Minibinder design against a Bet v I/Major latex protein domain

The target is a Bet v I/Major latex protein domain-containing protein from Euphorbiaceae.

Target sequence: MGVLTFEREMAAAIPPTKMFKVFVLEADTAIPKILPQVVKNVEIIEGNGGPGTIKKTSFAEGREVKYIKTQIDATDKDNFTHCYSAIGGDPWMDALEKVSYEIKMVSSSDGGSIIKTTTKYYPKENGEINEDQIKIGAEKGLALFKAVEAYLLANPDAYN

Starting binder sequence: RLSEEERKELLELYEEYREEIEKLGNPELVEAIKELYEILIDSSEDARDFFADFMRELLEENQ

Modelled complex:
């Protein structure tokens, strides 16, 4: 089967400079602090934060997913674009080779952001992935963006 | 997916916390919390516990 592609767009009331800082540039410390009920920590396993860097995200105790391992593919700070791939985890779907993510943020006319995400599911050779099996992961990403937006609106001095 | 009872419980939590958030006088925050609720009601079996924990900590930081 071929690559499964999902595109999402959402508006946020926080400008892209702050949203990108929290979700990309300082995510390793910011996300566990803002959402400790979801993410326990983020560790760099290999690399220095640039393309090729491998990170391990460990989730909070009691969650079904224990960790995911991701690799940074590309970061463009000037255009608020970040690409990374999930390449493993516990649990991990046997039929899945990887999931790639692209996040692009642009300014909106009211001073906030429009956040565009593209998610691609790459099956292994002869692997088959049912769309219903992957819907839950895609929905969790939207909730995380909205929760972080709410945190920053409630804490306007954070991450300046 | 959330059960009918779980959805009712989440709605009740949202309405209670919305009233508290409205007292802060931040309409953009009120809208963001509404949108978070709307995502959670249709998508996650852990939505109630997540929402309760998140809102509690958010309000504690803004007391």
């Amino acid at each position: 089967m071929g690559v499964l592609t999902f595109e999402r767009e959402m508006a946020a009331a926080i400008p892209p400079t702050k949203m990108f800082k929290v979700f990309v540039l300082e995510a390793d410390t910011a996300i566990p602090k803002i959402l400790p009920q979801v993410v326990k920590n983020v560790e760099i396993i290999e690399g220095n934060g640039g393309p090729g860097t491998i990170k391990k995200t460990s989730f909070a105790e009691g969650r079904e997913v224990k960790y995911i391992k991701t690799q940074i593919d590309a970061t463009d700070k000037d255009n608020f674009t970040h690409c990374y791939s999930a390449i493993g985890g516990d649990p991990w779907m046997d039929a899945l080779e990887k999931v790639s993510y692209e996040i692009k943020m642009v300014s909106s006319s009211d001073g906030g952001s429009i956040i565009k995400t593209t998610t691609k599911y790459y099956p292994k050779e002869n692997g088959e992935i049912n769309e219903d099996q992957i819907k839950i992961g895609a929905e969790k990403g939207l909730a995380l963006f909205k929760a972080v937006e709410a945190y920053l609106l409630a804490n306007p001095d954070a991450y300046n | 997916r959330l059960s009918e009872e779980e959805r009712k419980e989440l709605l009740e939590l949202y309405e209670e916390y919305r009233e508290e958030i409205e007292k802060l006088g931040n309409p953009e925050l009120v809208e963001a919390i509404k949108e978070l609720y709307e995502i959670l009601i249709d998508s996650s079996e852990d939505a109630r516990d997540f929402f309760a924990d998140f809102m509690r900590e958010l309000l504690e930081e803004n007391q």

All complexes here are computer models, and every binding outcome is a prediction drawn from them rather than a measurement.

Design 1. The binder bearing L40M + D53S is predicted to engage the target less tightly than the starting binder, which serves as the reference. Binder L40 only grazes target A143, and methionine keeps no regular contact. In helix 3, serine packs against target Q37, which D53 hardly reaches. Elsewhere, binder E45 gains a salt bridge to target K140, while binder S43 leaves target E139. These small exchanges do not readily explain the decline, and both mutations are dropped.

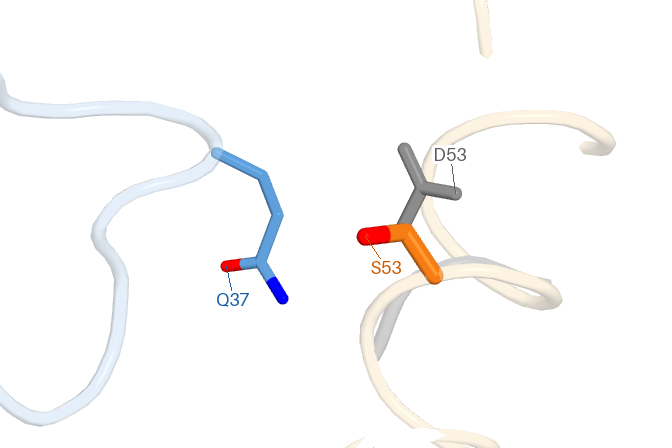
D53S beside target Q37, with the old side chain gray, the new one orange and target residues blue. The close-ups each come from a single predicted structure, whose polar contacts are dashed; a bond that most other predictions lack is treated as absent in the text.

Design 2. The L58S + N62D variant is expected to show far weaker binding than the reference. Binder L58, in helix 3, normally packs against target Y151 and A154, while N62 skims target A154 and N155. The variant has no reliable modeled placement, so its contacts are unknown. Replacing leucine with small, polar serine probably removes a hydrophobic anchor, although the new charge at 62 may contribute. The reference stands.

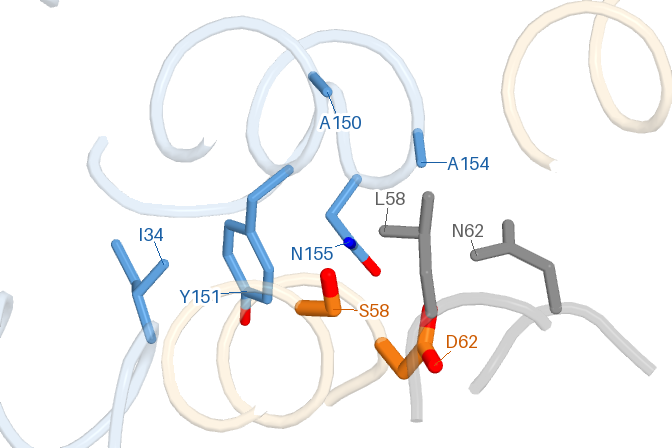
L58S + N62D laid onto the earlier design's pose, near target Y151, A154 and N155.

Design 3. As a result of F50T + E57R, much of the predicted affinity is lost. Binder F50, in helix 3, rests on target L35, Q37 and V38, and threonine trades all of this for a hydrogen bond to target R63. Arginine at 57 reaches further than glutamate, packing on target P36 and hydrogen bonding to Q37 and the I34 backbone. The added polar contacts apparently cannot replace an aromatic ring on a largely nonpolar patch. Neither mutation is kept.

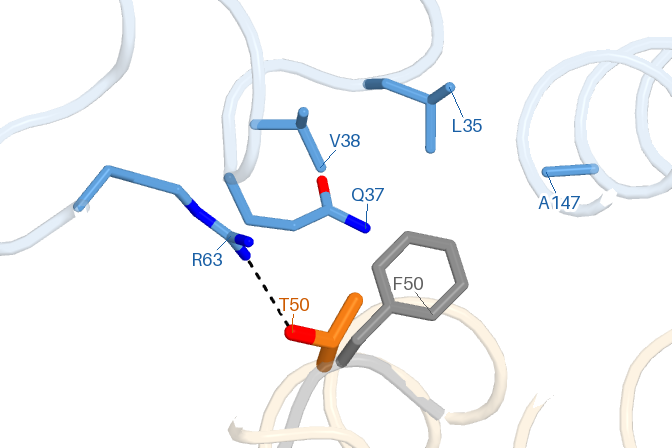
F50T among target L35, Q37, V38 and R63.

Design 4. With L36F + F50Y, computed binding comes out far weaker than for the reference, and the complex cannot be modeled with confidence. Binder L36, in helix 2, ordinarily lies against target A143, K146 and A147. Alanines let a partner helix approach closely, which may leave little room for phenylalanine. Tyrosine, meanwhile, brings a hydroxyl to the site where binder F50 meets target L35 and V38. Either could disturb the fit, and both are discarded.

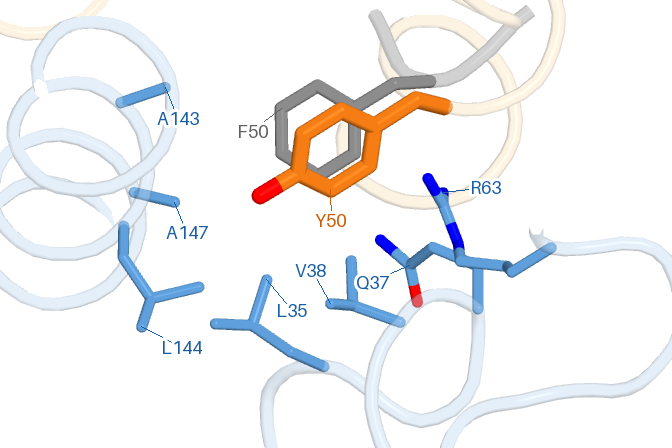
F50Y with target L35, Q37, V38, A143 and A147.

Design 5. The binder bearing R1F + L58H is expected to engage the target much less tightly than the reference does. Again the model finds no dependable arrangement. Binder R1, at the start of the chain, only brushes target E139, so suspicion falls mainly on position 58, where a polar ring replaces the leucine packed against target Y151 and A154. The reference is unchanged.

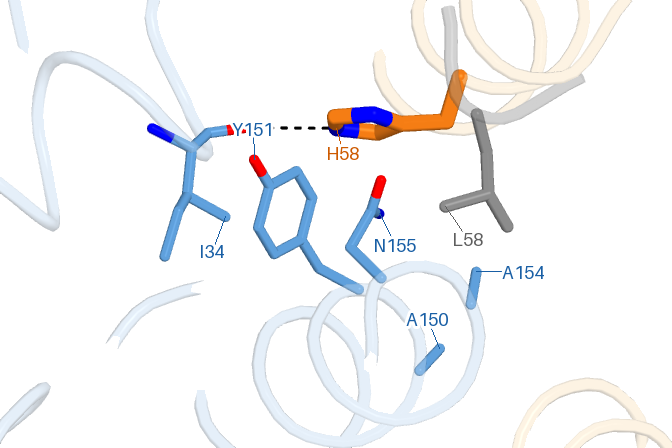
L58H near target A150, Y151 and A154.

Design 6. The E57K + L58I variant is predicted to show binding on a par with the reference. Isoleucine preserves the packing of binder L58 on target Y151 and A154, suggesting that an aliphatic side chain of this size is what the site needs. Where binder E57 scarcely meets target P36 and Q37, lysine packs on target I34 and Y151 and hydrogen bonds to the K33 backbone. Other contacts come and go with no net benefit, and the pair is not adopted.

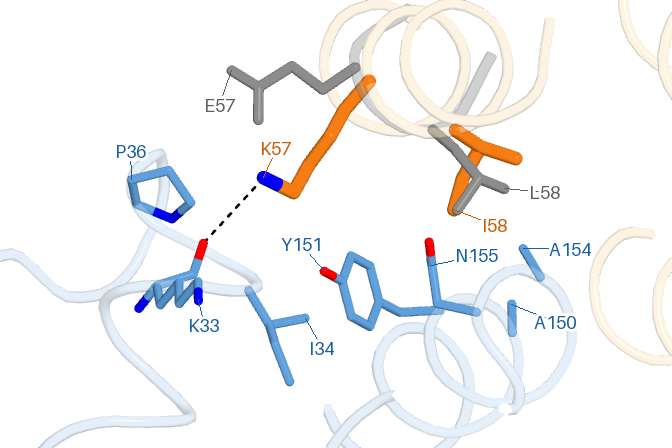
E57K + L58I with target K33, I34, Y151 and A154.

Design 7. As a result of E28K + N62Q, predicted affinity is gained. Lysine in binder helix 2 packs on target A13 and L153 just as glutamate does, but its positive charge may better suit a target helix that carries E149. At the end of helix 3, glutamine is one methylene longer than asparagine and turns a glancing contact into packing on target A154 and a hydrogen bond to its backbone. The share of each mutation is unknown. Both are carried forward in the new reference.

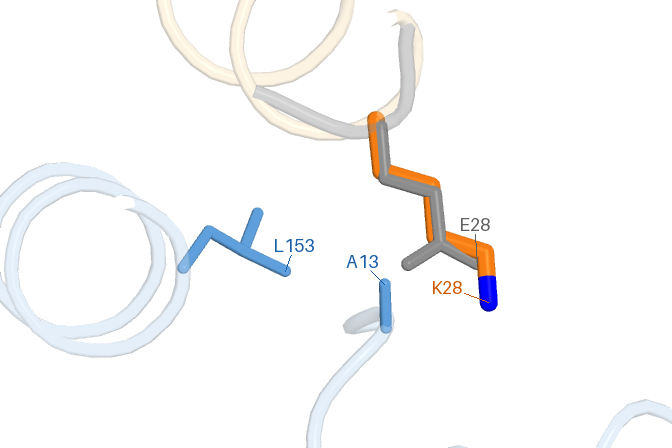
E28K beside target A13 and L153.

Design 8. With K28M + I33M, modeled binding comes out much weaker than for the reference. Methionine at binder position 28 retains target L153 but gives up A13 and the positive charge, while methionine at 33 loses a faint contact with target A150. So little visible change hardly accounts for so large a drop. Binder I33 may help hold helix 2 in place, but this is conjecture. Both mutations are set aside.

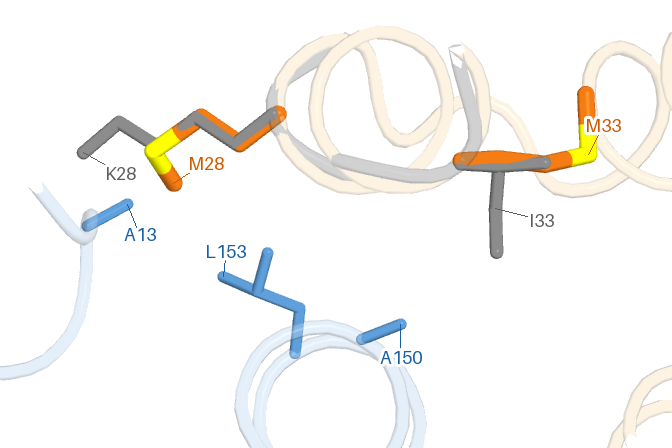
K28M + I33M near target A13, A150 and L153.

Design 9. The binder bearing I21V + E45P is predicted to engage the target about as tightly as the reference does. Position 21, in binder helix 1, makes no lasting target contact with either side chain. In the reference, loop residue E45 forms a salt bridge to target K140 but also lies near the like charge of target E64. Proline removes both the attraction and the repulsion, which may cancel. The reference stays.

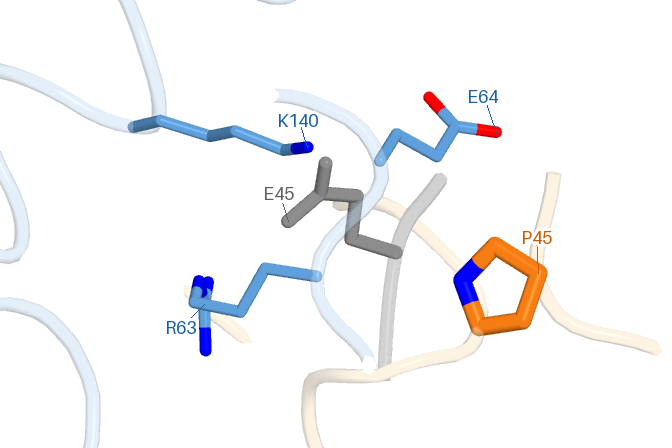
E45P near target R63, E64 and K140.

Design 10. The A32E + S44T variant is expected to show far weaker binding than the reference. Binder A32, in helix 2, fits against target E149 and A150. Glutamate gains a salt bridge to target K146 and packing on L153, but it loses A150 and sets its charge beside E149. Loop position 44 barely reaches target I136 as either serine or threonine. The likelier cause is therefore a larger, acidic residue in a spot suited to alanine. Neither mutation is retained.

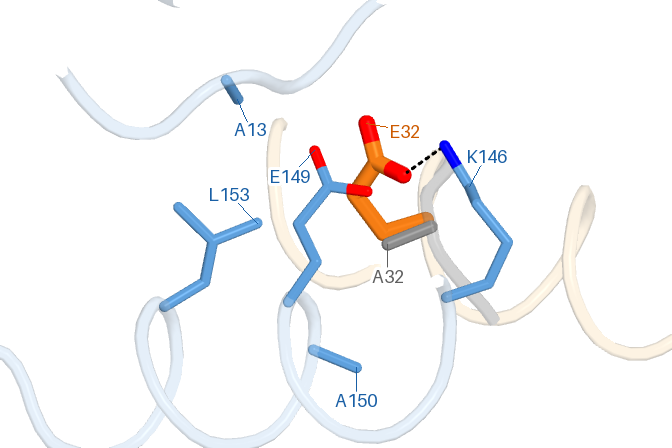
A32E among target K146, E149, A150 and L153.

Design 11. As a result of I33F + L58F, a large part of the computed affinity is lost. Phenylalanine at binder position 33 has no stable target contact, and at 58 it packs on target A150 and A154 but no longer on Y151. The effects spread: binder N26 loses its hydrogen bond to the target L153 backbone, binder L29 leaves target A154, and binder F54 shifts from target A150 toward Q37. The bulkier rings seem to pry this end of the interface apart, and both are dropped.

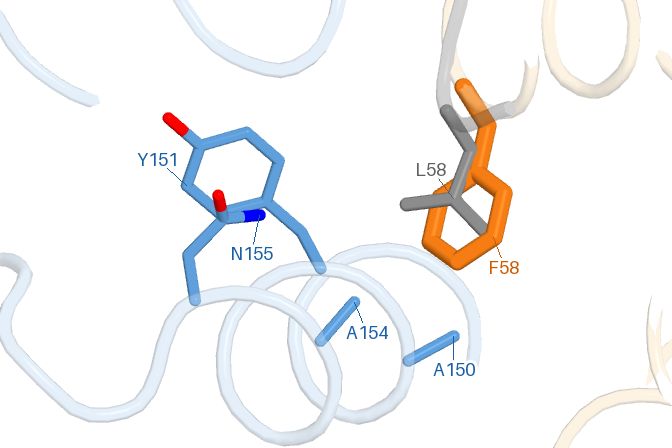
L58F with target A150, Y151 and A154.

Design 12. With N26Y + D42S, predicted binding comes out weaker than for the reference. Binder N26, in the loop before helix 2, hydrogen bonds to the backbone of target L153, near the end of a target helix where carbonyl groups tend to be free. Tyrosine makes no consistent contact there. Position 42 remains marginal to target E139, and a new hydrogen bond from binder E61 to target N155 apparently does not compensate. The reference is retained.

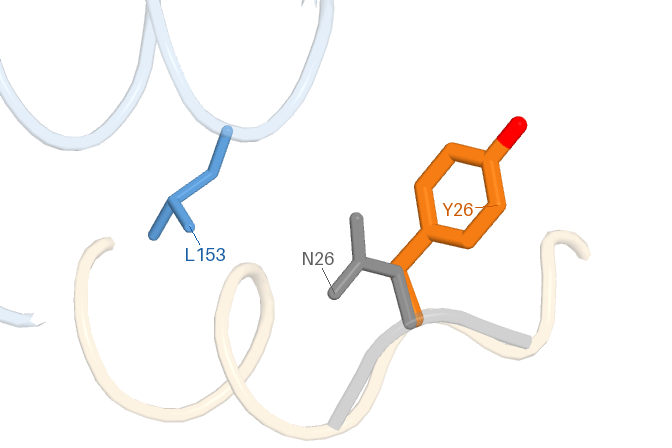
N26Y beside target L153.

Design 13. The binder bearing N26A + E61A is expected to engage the target less tightly than the reference does. Alanine at 26 also forfeits the hydrogen bond to target L153, while binder E61 has only slight contact with target Y151 and N155 to lose. Since both a large and a small replacement for N26 accompany a decline, its amide probably matters, though neither is tested alone. The pair is discarded.

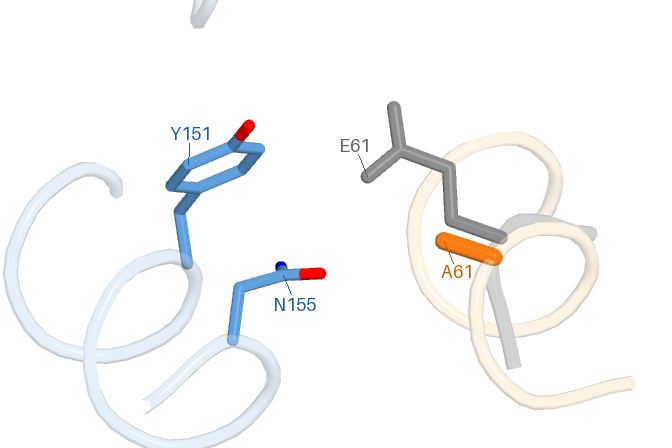
E61A near target Y151 and N155.

Design 14. The S44D + D46E variant is predicted to show stronger binding than the reference. Aspartate in the binder loop packs on target I136, which serine only grazes, and forms a salt bridge to target K140, despite the nearby negative charge of target E64. At the start of helix 3, binder D46 has no regular partner. The longer glutamate packs on target R63, forms salt bridges to R63 and K140, and hydrogen bonds to the E64 backbone. Binder I39 and F54 also add packing on target E139 and Q37, respectively. Acids that reach this basic patch plausibly explain the gain, and the variant becomes the reference.

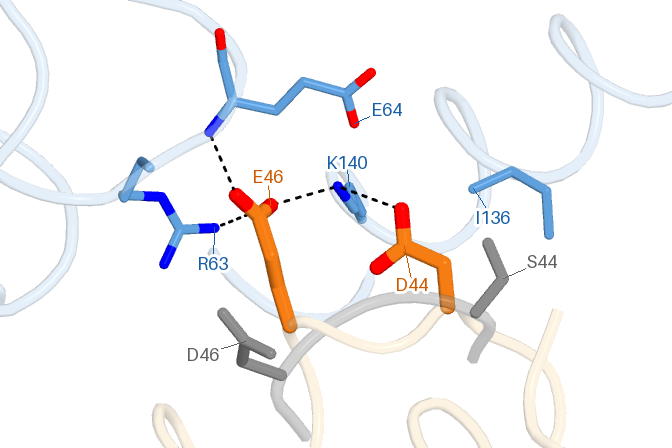
S44D + D46E with target R63, E64, I136 and K140.

Design 15. As a result of E57D + E61Q, predicted affinity is neither gained nor lost. Both positions in binder helix 3 progress from marginal contacts to hydrogen bonds, D57 with target Q37 and Q61 with target N155. However, binder D44 and Q62 lose their packing on target I136 and A154. Hydrogen bonds at the rim compete with water and may be worth little. Neither mutation is carried forward.

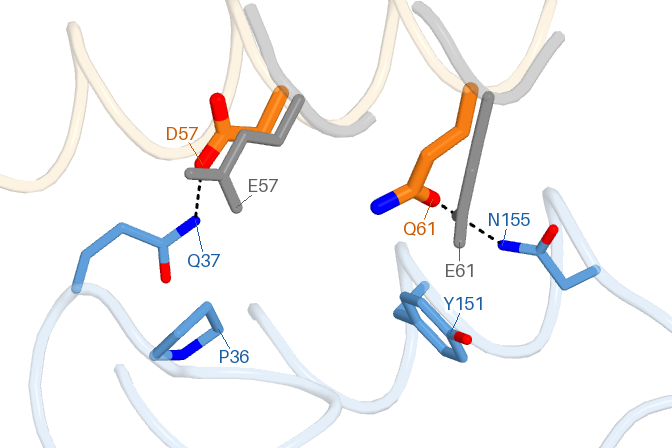
E57D + E61Q near target Q37 and N155.

Design 16. With S43T + D53E, modeled binding comes out about equal to that of the reference. Serine in the binder loop only skims the target, whereas threonine packs on target E139 and K140. Glutamate at 53 rests on target Q37, as aspartate does in the reference. These conservative changes appear tolerated without being useful, so the reference stands.

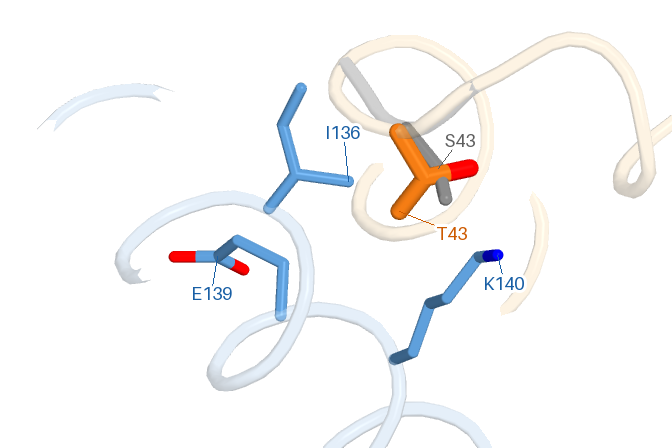
S43T beside target I136, E139 and K140.

Design 17. The binder bearing R1G + E57D is predicted to engage the target about as tightly as the reference does. Glycine removes the salt bridge that binder R1 now makes with target D132, and binder D57 again hydrogen bonds to target Q37. Because E57D also appears in the neutral design 15, the terminal salt bridge probably contributes little. The mutations are not kept.

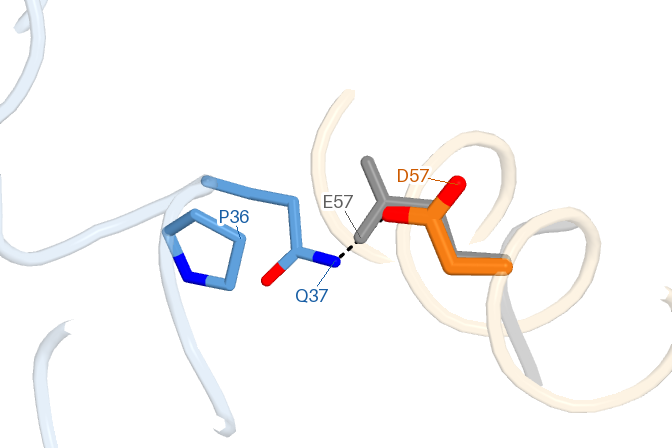
E57D near target P36 and Q37.

Design 18. The R1A + F50W variant is expected to show weaker binding than the reference. Alanine gives up the salt bridge to target D132, which design 17 suggests is dispensable. Tryptophan at binder position 50 keeps target L35 and V38 and reaches A143 and A147, but loses Q37. Binder F54 also leaves target Q37, and binder D44 leaves target I136. The larger ring likely displaces neighboring contacts, and the reference is unchanged.

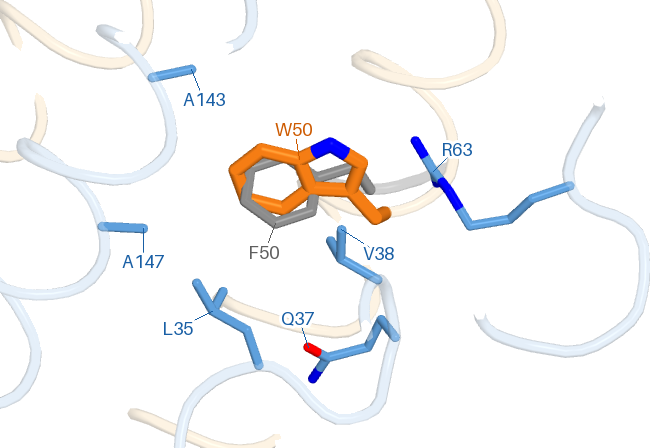
F50W among target L35, V38, A143 and A147.

Design 19. As a result of E35R + E46L, computed affinity is lost. Arginine in binder helix 2 still packs on target K146 and avoids the repulsion from target E149, but it sacrifices the salt bridge to K146. Leucine at 46 still packs on target R63, yet cannot reproduce the salt bridges to R63 and K140 or the hydrogen bond to the E64 backbone. Both mutations remove acids facing basic target residues, a likely reason for the decline, and neither is adopted.

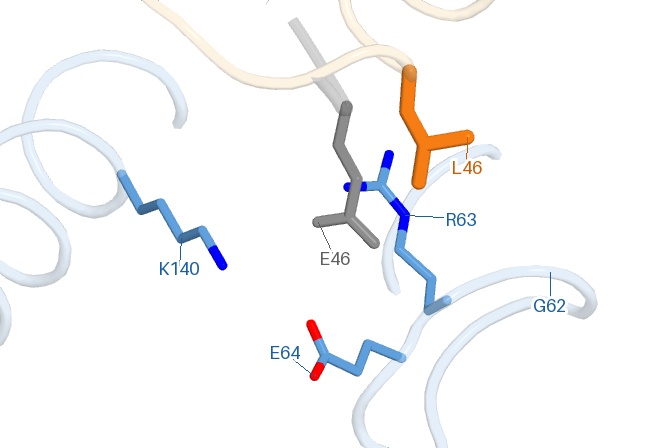
E46L with target R63, E64 and K140.

The best binder overall is design 14, which carries E28K + S44D + D46E + N62Q. It is predicted to bind more strongly than the starting binder, with a confidently modeled interface.

Final binder sequence: RLSEEERKELLELYEEYREEIEKLGNPKLVEAIKELYEILIDSDEEARDFFADFMRELLEEQQ

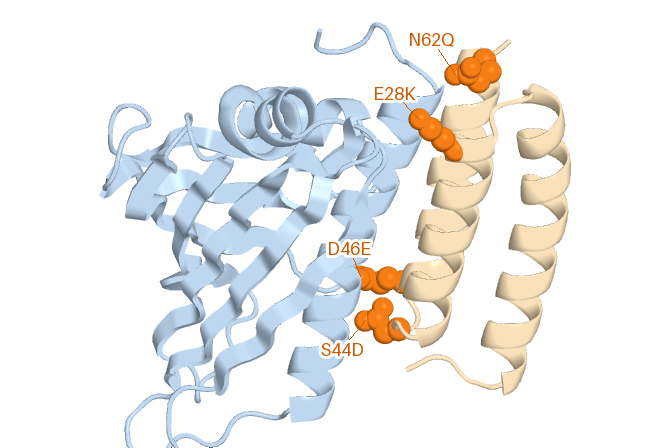
The final complex, with the target pale blue, the binder pale orange and side chains that differ from the start shown as orange spheres.

The predictions favor a closely fitted nonpolar center, though with all mutations made in pairs, individual preferences remain inferences. Binder L29, A32, L36 and I39 lie along the alanine-rich target helix from E139 to A154, while F50 and F54 cover the target loop around L35 and Q37. Position 32 appears to need a small side chain, 50 a phenylalanine, and 58 a leucine or isoleucine against target Y151 and A154. Isoleucine is best retained at 33.

Around this center, the models favor binder acids at 44 and 46 for target K140 and R63, and at 35 for target K146. They also favor amides at 26 and 62 for the backbone of target L153 and A154, with lysine at 28. Extra rim contacts from binder positions 43, 57 and 61 bring no evident predicted gain. The changes to avoid are added bulk or polarity in the center, an acid at binder position 32 beside target E149, and removal of the acids that meet the target's basic patches.